User: The target is a DUF3617 domain-containing protein from Sphingomonadales, and the starting binder is an antibody Fv with a heavy and a light chain. Residues are numbered sequentially along each chain.
Target sequence: MRSLLLRAALGLGIGLAATAAASPETARDLSALSALDSGRWQIRDLDSGASQTLCVGDRRVLMQIRHGAAQCEWTVIRNEARQSTITYSCPNGSGRTAMRLETPRLAQIDSQGVLNGIPYGMRAEARRTGACR
Starting design: VH: EVQLVESGGGLVQPGGSLRLSCAASGFTISDYAIHWVRQAPGKGLEWVAKIRLDGGFIYYADSVKGRFTISADTSKNTAYLQMNSLRAEDTAVYYCSRNLSPDSELAFAYWGQGTLVTVSS VL: DIQMTQSPSSLSASVGDRVTITCRASQDIFDSLAWYQQKPGKAPKLLIYSASTLQSGVPSRFSGSRSGTDFTLTISSLQPEDFATYYCQQTLNLPSITFGQGTKVEIK

Structure prediction before any mutation:
């Protein structure tokens, strides 16, 4: 949910000041995702045991790991304090990622999709291991 | 109240051009995606094009790529479909529609009443 | 592109009947499916989104379900106003936002 609430700033003379209650929901405002620390992250595939390292400035990359920095269009499915789920559509494919926040430095990621016509599935543990160089 | 009003349909010869308009009210088009969907007489729905200004997302169905251009003017809160090199198979009622919510393509929640385009010699 | 195969293409039923319409996606689309009702001369009306979520104002006799890539719209007790054509739509993959071919429901 991107744009939702409008600010209603007008109050009558001495009346209550209107609160600026507008709070647009965007993909960048996913609660669980926003709670993660930036830095160097290790992504460990729980099925294969393979690992990769990412330098995470924009936490959004964690929701579309297999698609990297591609410009993907997100659809927010679930936006909760400890759970973010999106689907995404990218130039080379589409997918769904569910991310569960454990701590600001630890998350569980479940992604499924298609990249360049090839299906993928990934259940991964993402752990912040330090600062980017 | 959310409303979408299409206009600009009519009769045109093959190879001709038309520009359809989708005037929006009750919401700001830059916050949503606008789609064009067409329906040939007696046939089903066919998605045609999408514009989402936030992020610059523009897409076309293969059947119209290179011939149709979707655009929007935020100052007029209006989306457009420029249709060039029209063919008989482009004959249809053209609807514009809006997605359900700003960040979600889950469905087309609002639809105009449509404008008829007839391509005939 | 994702193809949506809808069946049956038409059906006839009596008021009070349970009606089932199915839609199959050519690949996994998760819950990214919507159902629409269209009456002659009118624009489509959203019934269900996210496979099973009922749109506000839609009667509770309408429901949607998913089993893998198979999706079902059910009308639990058909009413005279339910005479219409029904379409499924996937909304996952761009640029292939696609509709099923439609199912015409006729009241006997």
């Amino acid at each position: 949910m991107r744009s939702l609430l409008l600010r209603a700033a007008l109050g009558l003379g001495i009346g209550l000041a209107a609160t600026a209650a507008a709070s647009p929901e965007t993909a960048r405002d996913l609660s669980a995702l926003s709670a993660l620390d930036s830095g160097r992250w290790q992504i460990r595939d729980l099925d294969s045991g393979a690992s990769q390292t990412l330098c995470v400035g924009d936490r959004r990359v964690l929701m579309q790991i297999r698609h990297g920095a591609a410009q993907c269009e997100w659809t927010v499915i679930r936006n909760e304090a400890r759970q973010s789920t999106i689907t995404y559509s990218c130039p080379n494919g589409s997918g769904r990622t569910a991310m569960r926040l454990e701590t600001p430095r630890l998350a569980q990621i479940d992604s499924q999709g298609v990249l360049n016509g090839i299906p993928y599935g990934m259940r991964a543990e993402a752990r912040r291991t330090g600062a980017c160089r | 109240e959310v409303q979408l009003v299409e206009s600009g349909g009519g009769l045109v010869q093959p190879g001709g051009s038309l520009r359809l308009s989708c005037a929006a009210s009750g919401f700001t088009i830059s916050d949503y995606a606008i789609h064009w969907v067409r329906q040939a007489p007696g046939k089903g729905l066919e998605w045609v094009a999408k514009i989402r200004l936030d992020g610059g997302f523009i897409y076309y169905a293969d059947s119209v790529k290179g011939r149709f251009t979707i655009s929007a003017d935020t100052s007029k809160n209006t989306a457009y479909l420029q249709m060039n090199s029209l063919r008989a198979e482009d004959t249809a009622v053209y609807y514009c529609s809006r997605n359900l919510s700003p960040d979600s393509e889950l469905a087309f929640a609002y639809w105009g009443q449509g404008t008829l385009v007839t391509v005939s010699s | 592109d994702i193809q949506m195969t809808q069946s049956p293409s038409s059906l006839s039923a009596s008021v009070g009947d349970r009606v089932t319409i199915t839609c199959r996606a050519s690949q996994d689309i998760f819950d990214s499916l919507a159902w629409y009702q269209q009456k002659p001369g009118k624009a489509p009306k959203l019934l269900i989104y996210s496979a099973s979520t009922l749109q506000s104002g839609v009667p509770s006799r309408f429901s949607g379900s998913r089993s893998g890539t198979d999706f079902t719209l059910t009308i639990s007790s058909l009413q005279p106003e339910d005479f219409a054509t029904y379409y499924c739509q996937q909304t996952l993959n761009l640029p292939s936002i696609t509709f099923g071919q439609g199912t015409k429901v006729e009241i006997k």
What does the site look like, and how is each mutant judged?

Advisor: DUF means domain of unknown function, so the site is best read from its chemistry. Two target strand segments, E73 to V76 and T87 to C90, run into a loop at P91 and N92 and on to G93, S94, G95 and R96. Target E73 offers negative charge; much of the rest is small side chains and exposed backbone. In the starting model, heavy K50 and R52 form salt bridges with E73, heavy F57 packs beside it, and light L92 rests on T87 and S94. Everything here is computed: a structure prediction model's interface score, not a laboratory assay, decides whether a mutant counts as better or worse.

User: Take heavy S104→T with light L92→N. What do the old residues do?

Advisor: Heavy S104 has only loose contact with target T75 and V76, while light L92 packs on T87 and S94. This mutant is expected to reduce affinity greatly, so the starting design remains the current lead. The model finds no reliable placement for either new residue. A likely factor is that asparagine is polar and can't replace leucine's greasy packing.

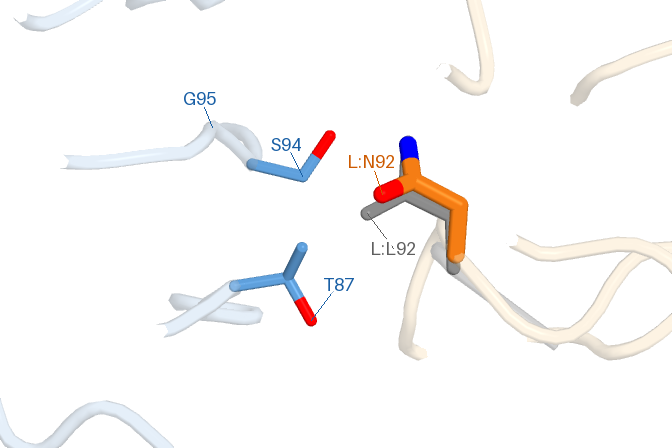
Light L92→N (old side chain gray, new one orange) laid onto the earlier pose, with target T87, S94 and G95 in blue. Throughout, dashed lines are the polar contacts of just the one model drawn; some don't hold up in repeat predictions, and the text doesn't count them.

User: Next, heavy E105→N plus light N93→R. E105 sits close to target E73, and N93 packs on S94.

Advisor: E105 also makes a backbone hydrogen bond to T75, but its negative charge faces another in E73. The pair is expected to enhance affinity, and both mutations carry forward into the current lead. N105 now hydrogen-bonds to E73. R93 packs on S89, G93 and S94, and its side chain hydrogen-bonds to the backbone of C90, P91 and G93. The pose shifts, adding contacts from heavy D31, R52 and Y59 but losing light L94's backbone bond to S89. Removing a charge clash and adding a long polar side chain plausibly both help; their shares can't be separated.

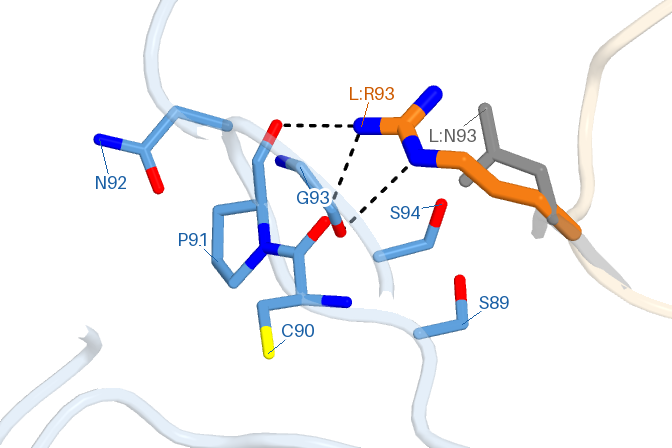
Light N93→R, with the old binder laid onto the new pose, near target S89, C90, P91, N92, G93 and S94.

User: What about heavy R52→L and F57→Y together?

Advisor: R52 holds E73 through a salt bridge and also hydrogen-bonds to the backbone of W74. F57 packs on Q71, C72 and E73. The double mutant is expected to reduce affinity sharply, and the current lead stands. Neither new side chain gets a trustworthy position. Leucine has no charge to offer E73, which probably matters, though the tyrosine may contribute too.

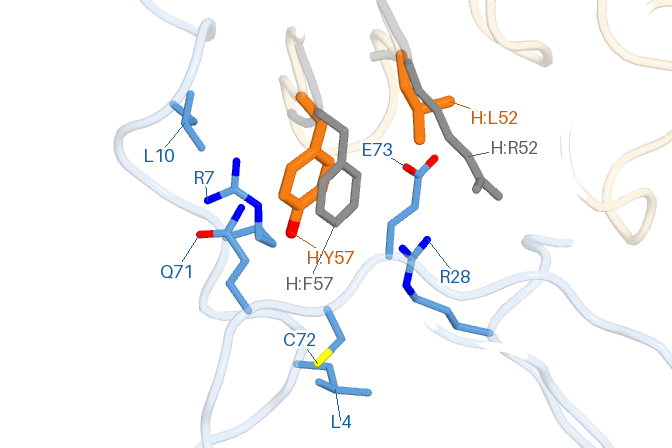
Heavy F57→Y and R52→L laid onto the earlier pose, near target Q71, C72 and E73.

User: And heavy K50→F with G56→H? K50 pairs with E73, while G56 has no steady contact.

Advisor: This one is expected to cost a great deal of affinity, so the current lead is unchanged. The model can't place F50 or H56 with confidence. The simplest inference is that phenylalanine, being uncharged, gives up the salt bridge to E73.

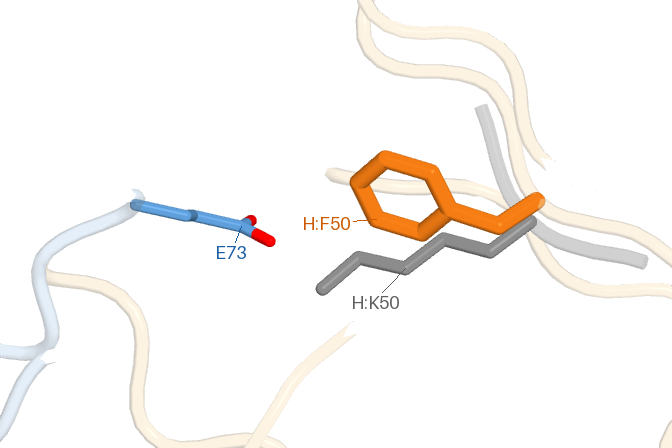
Heavy K50→F laid onto the earlier pose, beside target E73.

User: Now heavy G55→L and light R93→L.

Advisor: G55 lies loosely against target Q71; R93 makes the loop contacts described above. The mutant is expected to reduce affinity by a wide margin, and the current lead holds. L55 does pack on P24, but L93 only grazes S89 and S94. The shifted pose also loses D31's packing on P24, R52's bond to the W74 backbone and Y59's bond to E73. Leucine can't hydrogen-bond through its side chain, a likely part of the loss.

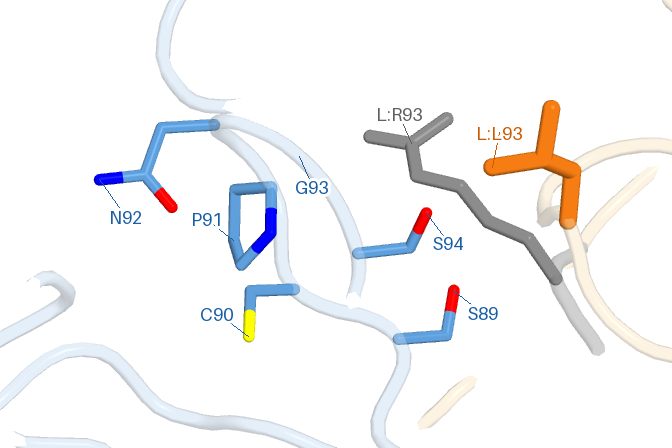
Light R93→L near target S89, C90, P91, N92, G93 and S94.

User: Try a triple: heavy D54→S, light T91→N and light R93→F. D54 is only loosely near T26, and T91 has no steady contact.

Advisor: So R93 has the most to lose, and the triple is indeed expected to reduce affinity greatly. The current lead remains. None of the three new residues has a dependable modelled position. Phenylalanine is bulky and greasy but lacks arginine's hydrogen-bonding groups, which may explain some of the drop.

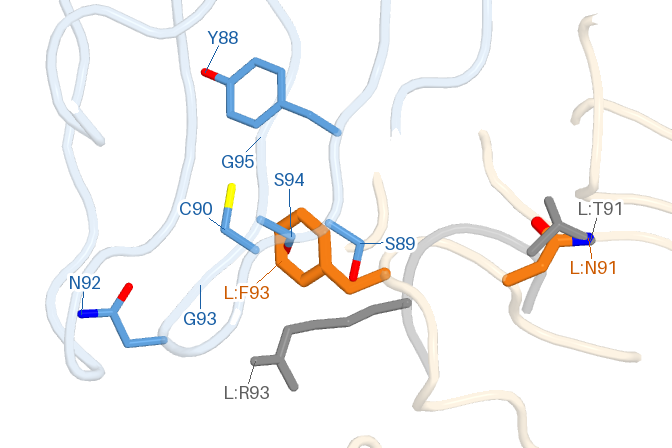
Light R93→F and T91→N laid onto the earlier pose, near target S89, C90, G93 and S94.

User: Does a lysine do at that position? The mutant is heavy Y59→W, light S32→N and light R93→K.

Advisor: Before mutation, Y59 hydrogen-bonds to E73, S32 sits loosely by T87, and R93 grips the loop backbone. The combination is expected to reduce affinity severely, leaving the current lead in place. No new contacts can be read reliably. Lysine keeps the positive charge but has fewer hydrogen-bonding groups than arginine, so charge alone may not suffice; the other two mutations could also be responsible.

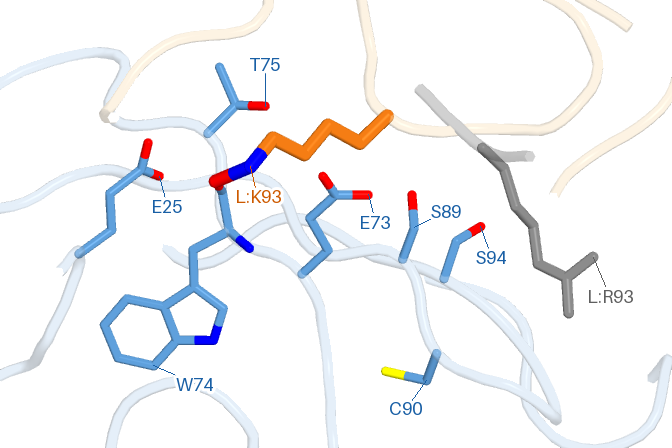
Light R93→K, with target S89, C90, S94, E73 and W74 among the residues drawn.

User: Next, heavy G56→P, light S32→N and light L92→K.

Advisor: G56 touches nothing steadily and S32 is loosely near T87, whereas L92 packs on T87 and S94. Affinity is expected to fall heavily, and the current lead stays. The model commits to no clear arrangement of the new residues. Lysine's charged end suits a greasy packing spot poorly, one probable reason among three mutations.

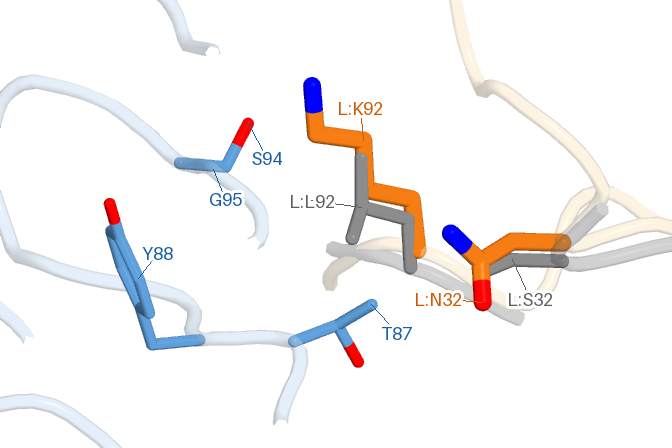
Light L92→K and S32→N laid onto the earlier pose, near target T87, Y88, S94 and G95.

User: Then heavy D54→S with light S32→R, two positions with only loose contacts, to T26 and T87?

Advisor: Even so, this mutant is expected to reduce affinity by a large amount, so nothing carries forward. Neither replacement has a confident placement. The old contacts are too slight to explain a fall this large, and the cause stays open.

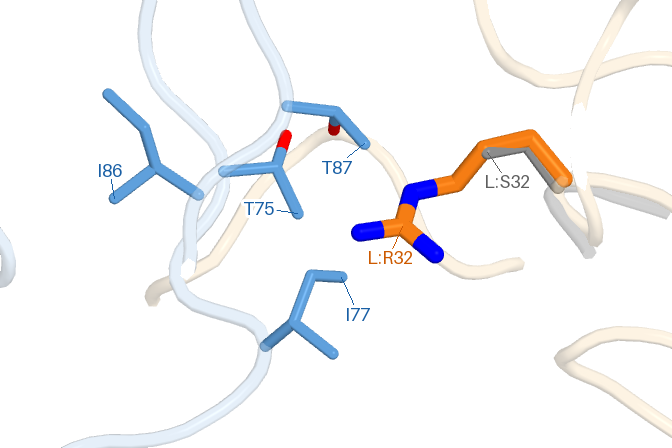
Light S32→R laid onto the earlier pose, near target T75, I77, I86 and T87.

User: What of heavy D54→R, heavy G56→L and light T91→L?

Advisor: D54 is near T26 without holding it firmly, and neither G56 nor T91 makes a steady contact. The triple is expected to enhance affinity, and all three mutations join the current lead. R54 packs on target E25 and forms a salt bridge with it, while D31's packing on P24 disappears. Opposite charges meeting at E25 offer a reasonable explanation. L56 and L91 still touch nothing steadily, so any contribution from them is unexplained.

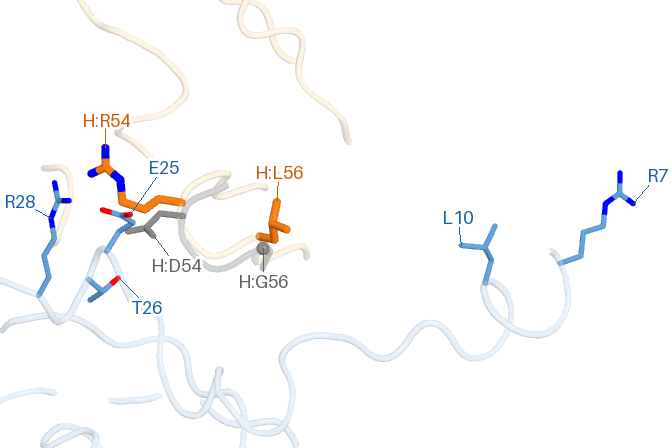
Heavy D54→R and G56→L near target E25, T26 and R28.

User: With that lead, consider heavy F57→R and light R93→H. F57 packs on Q71, C72 and E73.

Advisor: R93 still hydrogen-bonds to the backbone of C90, P91 and G93, and packs on G93. The pair is expected to reduce affinity greatly; the current lead doesn't change. Both new side chains lack a reliable pose. Histidine is shorter than arginine, and R57 gives up an aromatic ring, so either could plausibly hurt.

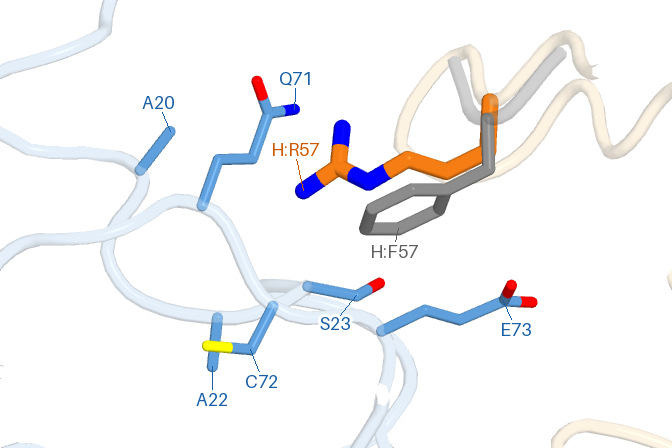
Heavy F57→R laid onto the earlier pose, near target Q71, C72 and E73.

User: Now heavy L106→P and light L94→A.

Advisor: L106 packs on T75, and L94 has only slight contact with S89. Together the mutations are expected to enhance affinity, and both enter the current lead. P106 keeps the packing on T75, and A94 makes a backbone hydrogen bond to S89. The pose moves, losing D103's packing on V76 and R93's bond to the G93 backbone. The bond to S89 may help, but the contacts don't show which mutation matters more.

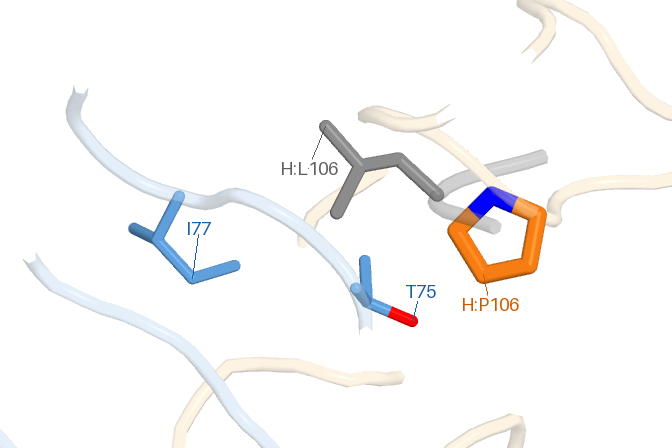
Heavy L106→P near target T75 and I77.

User: Two light-chain mutations next: L92→I and A94→P.

Advisor: L92 packs on T87 and S94; A94 holds S89 through its backbone. This mutant is expected to reduce affinity strongly, so the current lead is kept. I92 still packs on T87 but not S94, and P94 merely brushes S89, though heavy D103 regains packing on V76. Proline's backbone is less able to hydrogen-bond, a probable factor alongside the poorer fit of isoleucine.

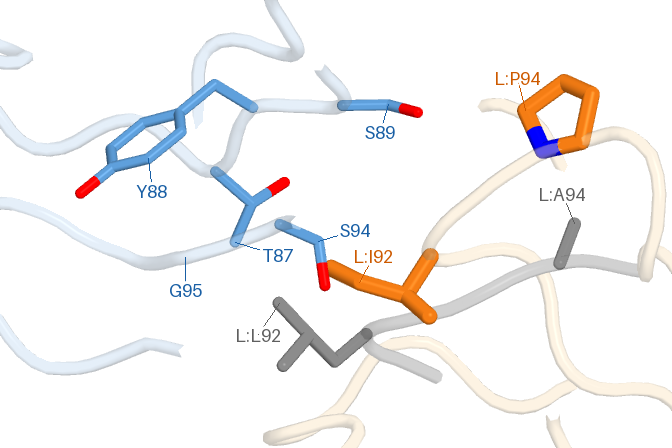
Light L92→I and A94→P near target T87, Y88, S89, S94 and G95.

User: How about heavy S104→Y with light R93→Q? S104 now hydrogen-bonds to the V76 backbone.

Advisor: And R93 bonds to the backbone of C90 and P91 while packing on G93 and S94. Here affinity is expected to stay about the same, so the current lead is retained. Y104 packs on V76 and hydrogen-bonds to N79. Q93 keeps the C90 backbone bond and the packing, loses P91 and gains a bond to S94. In the shifted pose, D103 bonds to T26 but R52 loses the W74 backbone. Glutamine is uncharged yet still polar, which may be why gains and losses roughly balance.

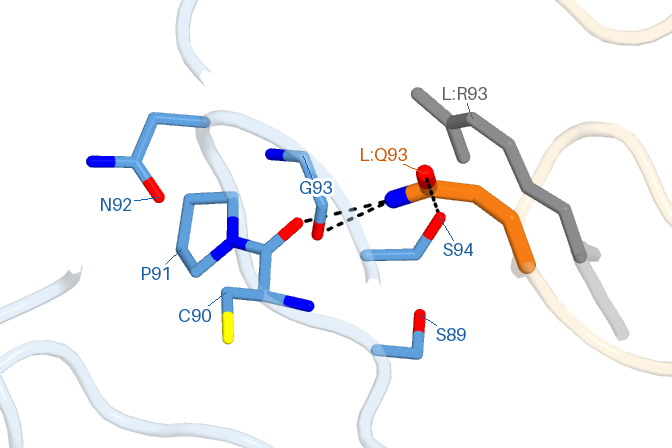
Light R93→Q near target S89, C90, P91, N92, G93 and S94.

User: And heavy R52→S with light R93→Y?

Advisor: R52 pairs with E73 and bonds to the W74 backbone; R93 works the C90 to S94 stretch. The mutant is expected to lower affinity greatly, and the current lead survives. S52 still hydrogen-bonds to E73, and Y93 bonds to the P91 backbone and packs on G93 and S94. Serine carries no charge, so losing the salt bridge is a likely cost.

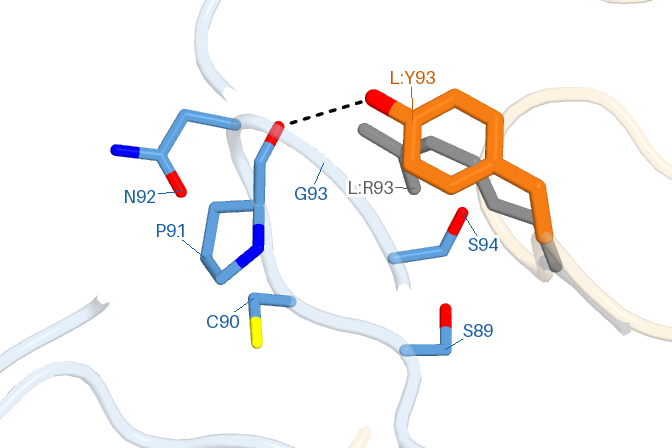
Light R93→Y near target S89, C90, P91, N92, G93 and S94.

User: Last, heavy K50→T, heavy D103→Y and light D31→W.

Advisor: K50 has its salt bridge with E73. D103 shares a backbone-to-backbone hydrogen bond with V76, though its charge lies near that of target D29. Light D31 has no steady contact. The triple is expected to reduce affinity drastically and isn't adopted. No new residue is placed with confidence. Threonine can't supply K50's charge, the clearest candidate among the three.

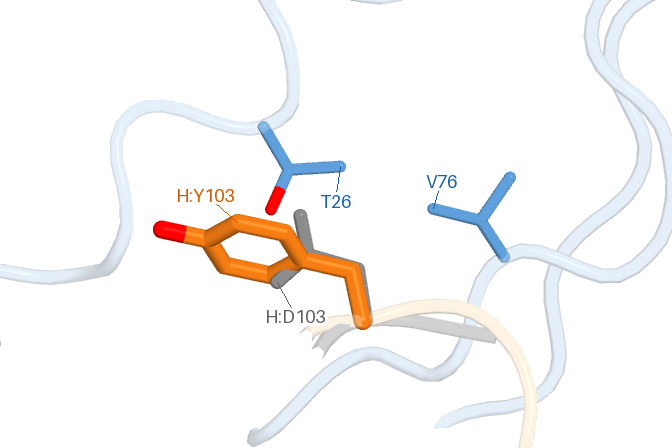
Heavy D103→Y laid onto the earlier pose, near target T26 and V76.

User: Which design finishes best?

Advisor: The one completed by heavy L106→P and light L94→A. It carries heavy D54→R, G56→L, E105→N and L106→P, plus light T91→L, N93→R and L94→A. Its affinity is expected to be far higher than the starting design's, and its modelled interface is confident.
Final design: VH: EVQLVESGGGLVQPGGSLRLSCAASGFTISDYAIHWVRQAPGKGLEWVAKIRLRGLFIYYADSVKGRFTISADTSKNTAYLQMNSLRAEDTAVYYCSRNLSPDSNPAFAYWGQGTLVTVSS VL: DIQMTQSPSSLSASVGDRVTITCRASQDIFDSLAWYQQKPGKAPKLLIYSASTLQSGVPSRFSGSRSGTDFTLTISSLQPEDFATYYCQQLLRAPSITFGQGTKVEIK

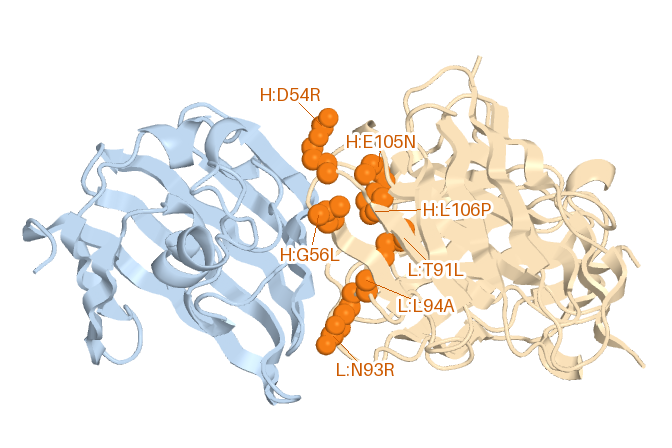
The whole final complex, target pale blue and binder pale orange, with side chains that differ from the start as orange spheres.

User: What, then, does this target want from a binder?

Advisor: The predictions favor positive charge around target E73: keep heavy K50 and R52, since every uncharged replacement tried there comes with a large expected loss. Keep heavy F57 as the aromatic beside C72 and E73, and Y59 for its hydrogen bond to E73. Avoid a negative charge at heavy 105.

On the light chain, position 93 wants a long, polar side chain that reaches the C90 and P91 backbone. Arginine is favored and glutamine looks tolerable, while leucine, phenylalanine, lysine, histidine and tyrosine all appear in poor mutants. Keep leucine at 92, where asparagine, lysine and isoleucine fare badly, and a small residue at 94, not proline. Heavy R54 suits target E25, and heavy P106 keeps its packing on T75.

Hold these lessons with some doubt: every mutant combines mutations, so none isolates a single position's effect. Light S32 is a caution, because mutants changing it do badly for reasons its loose contacts don't reveal.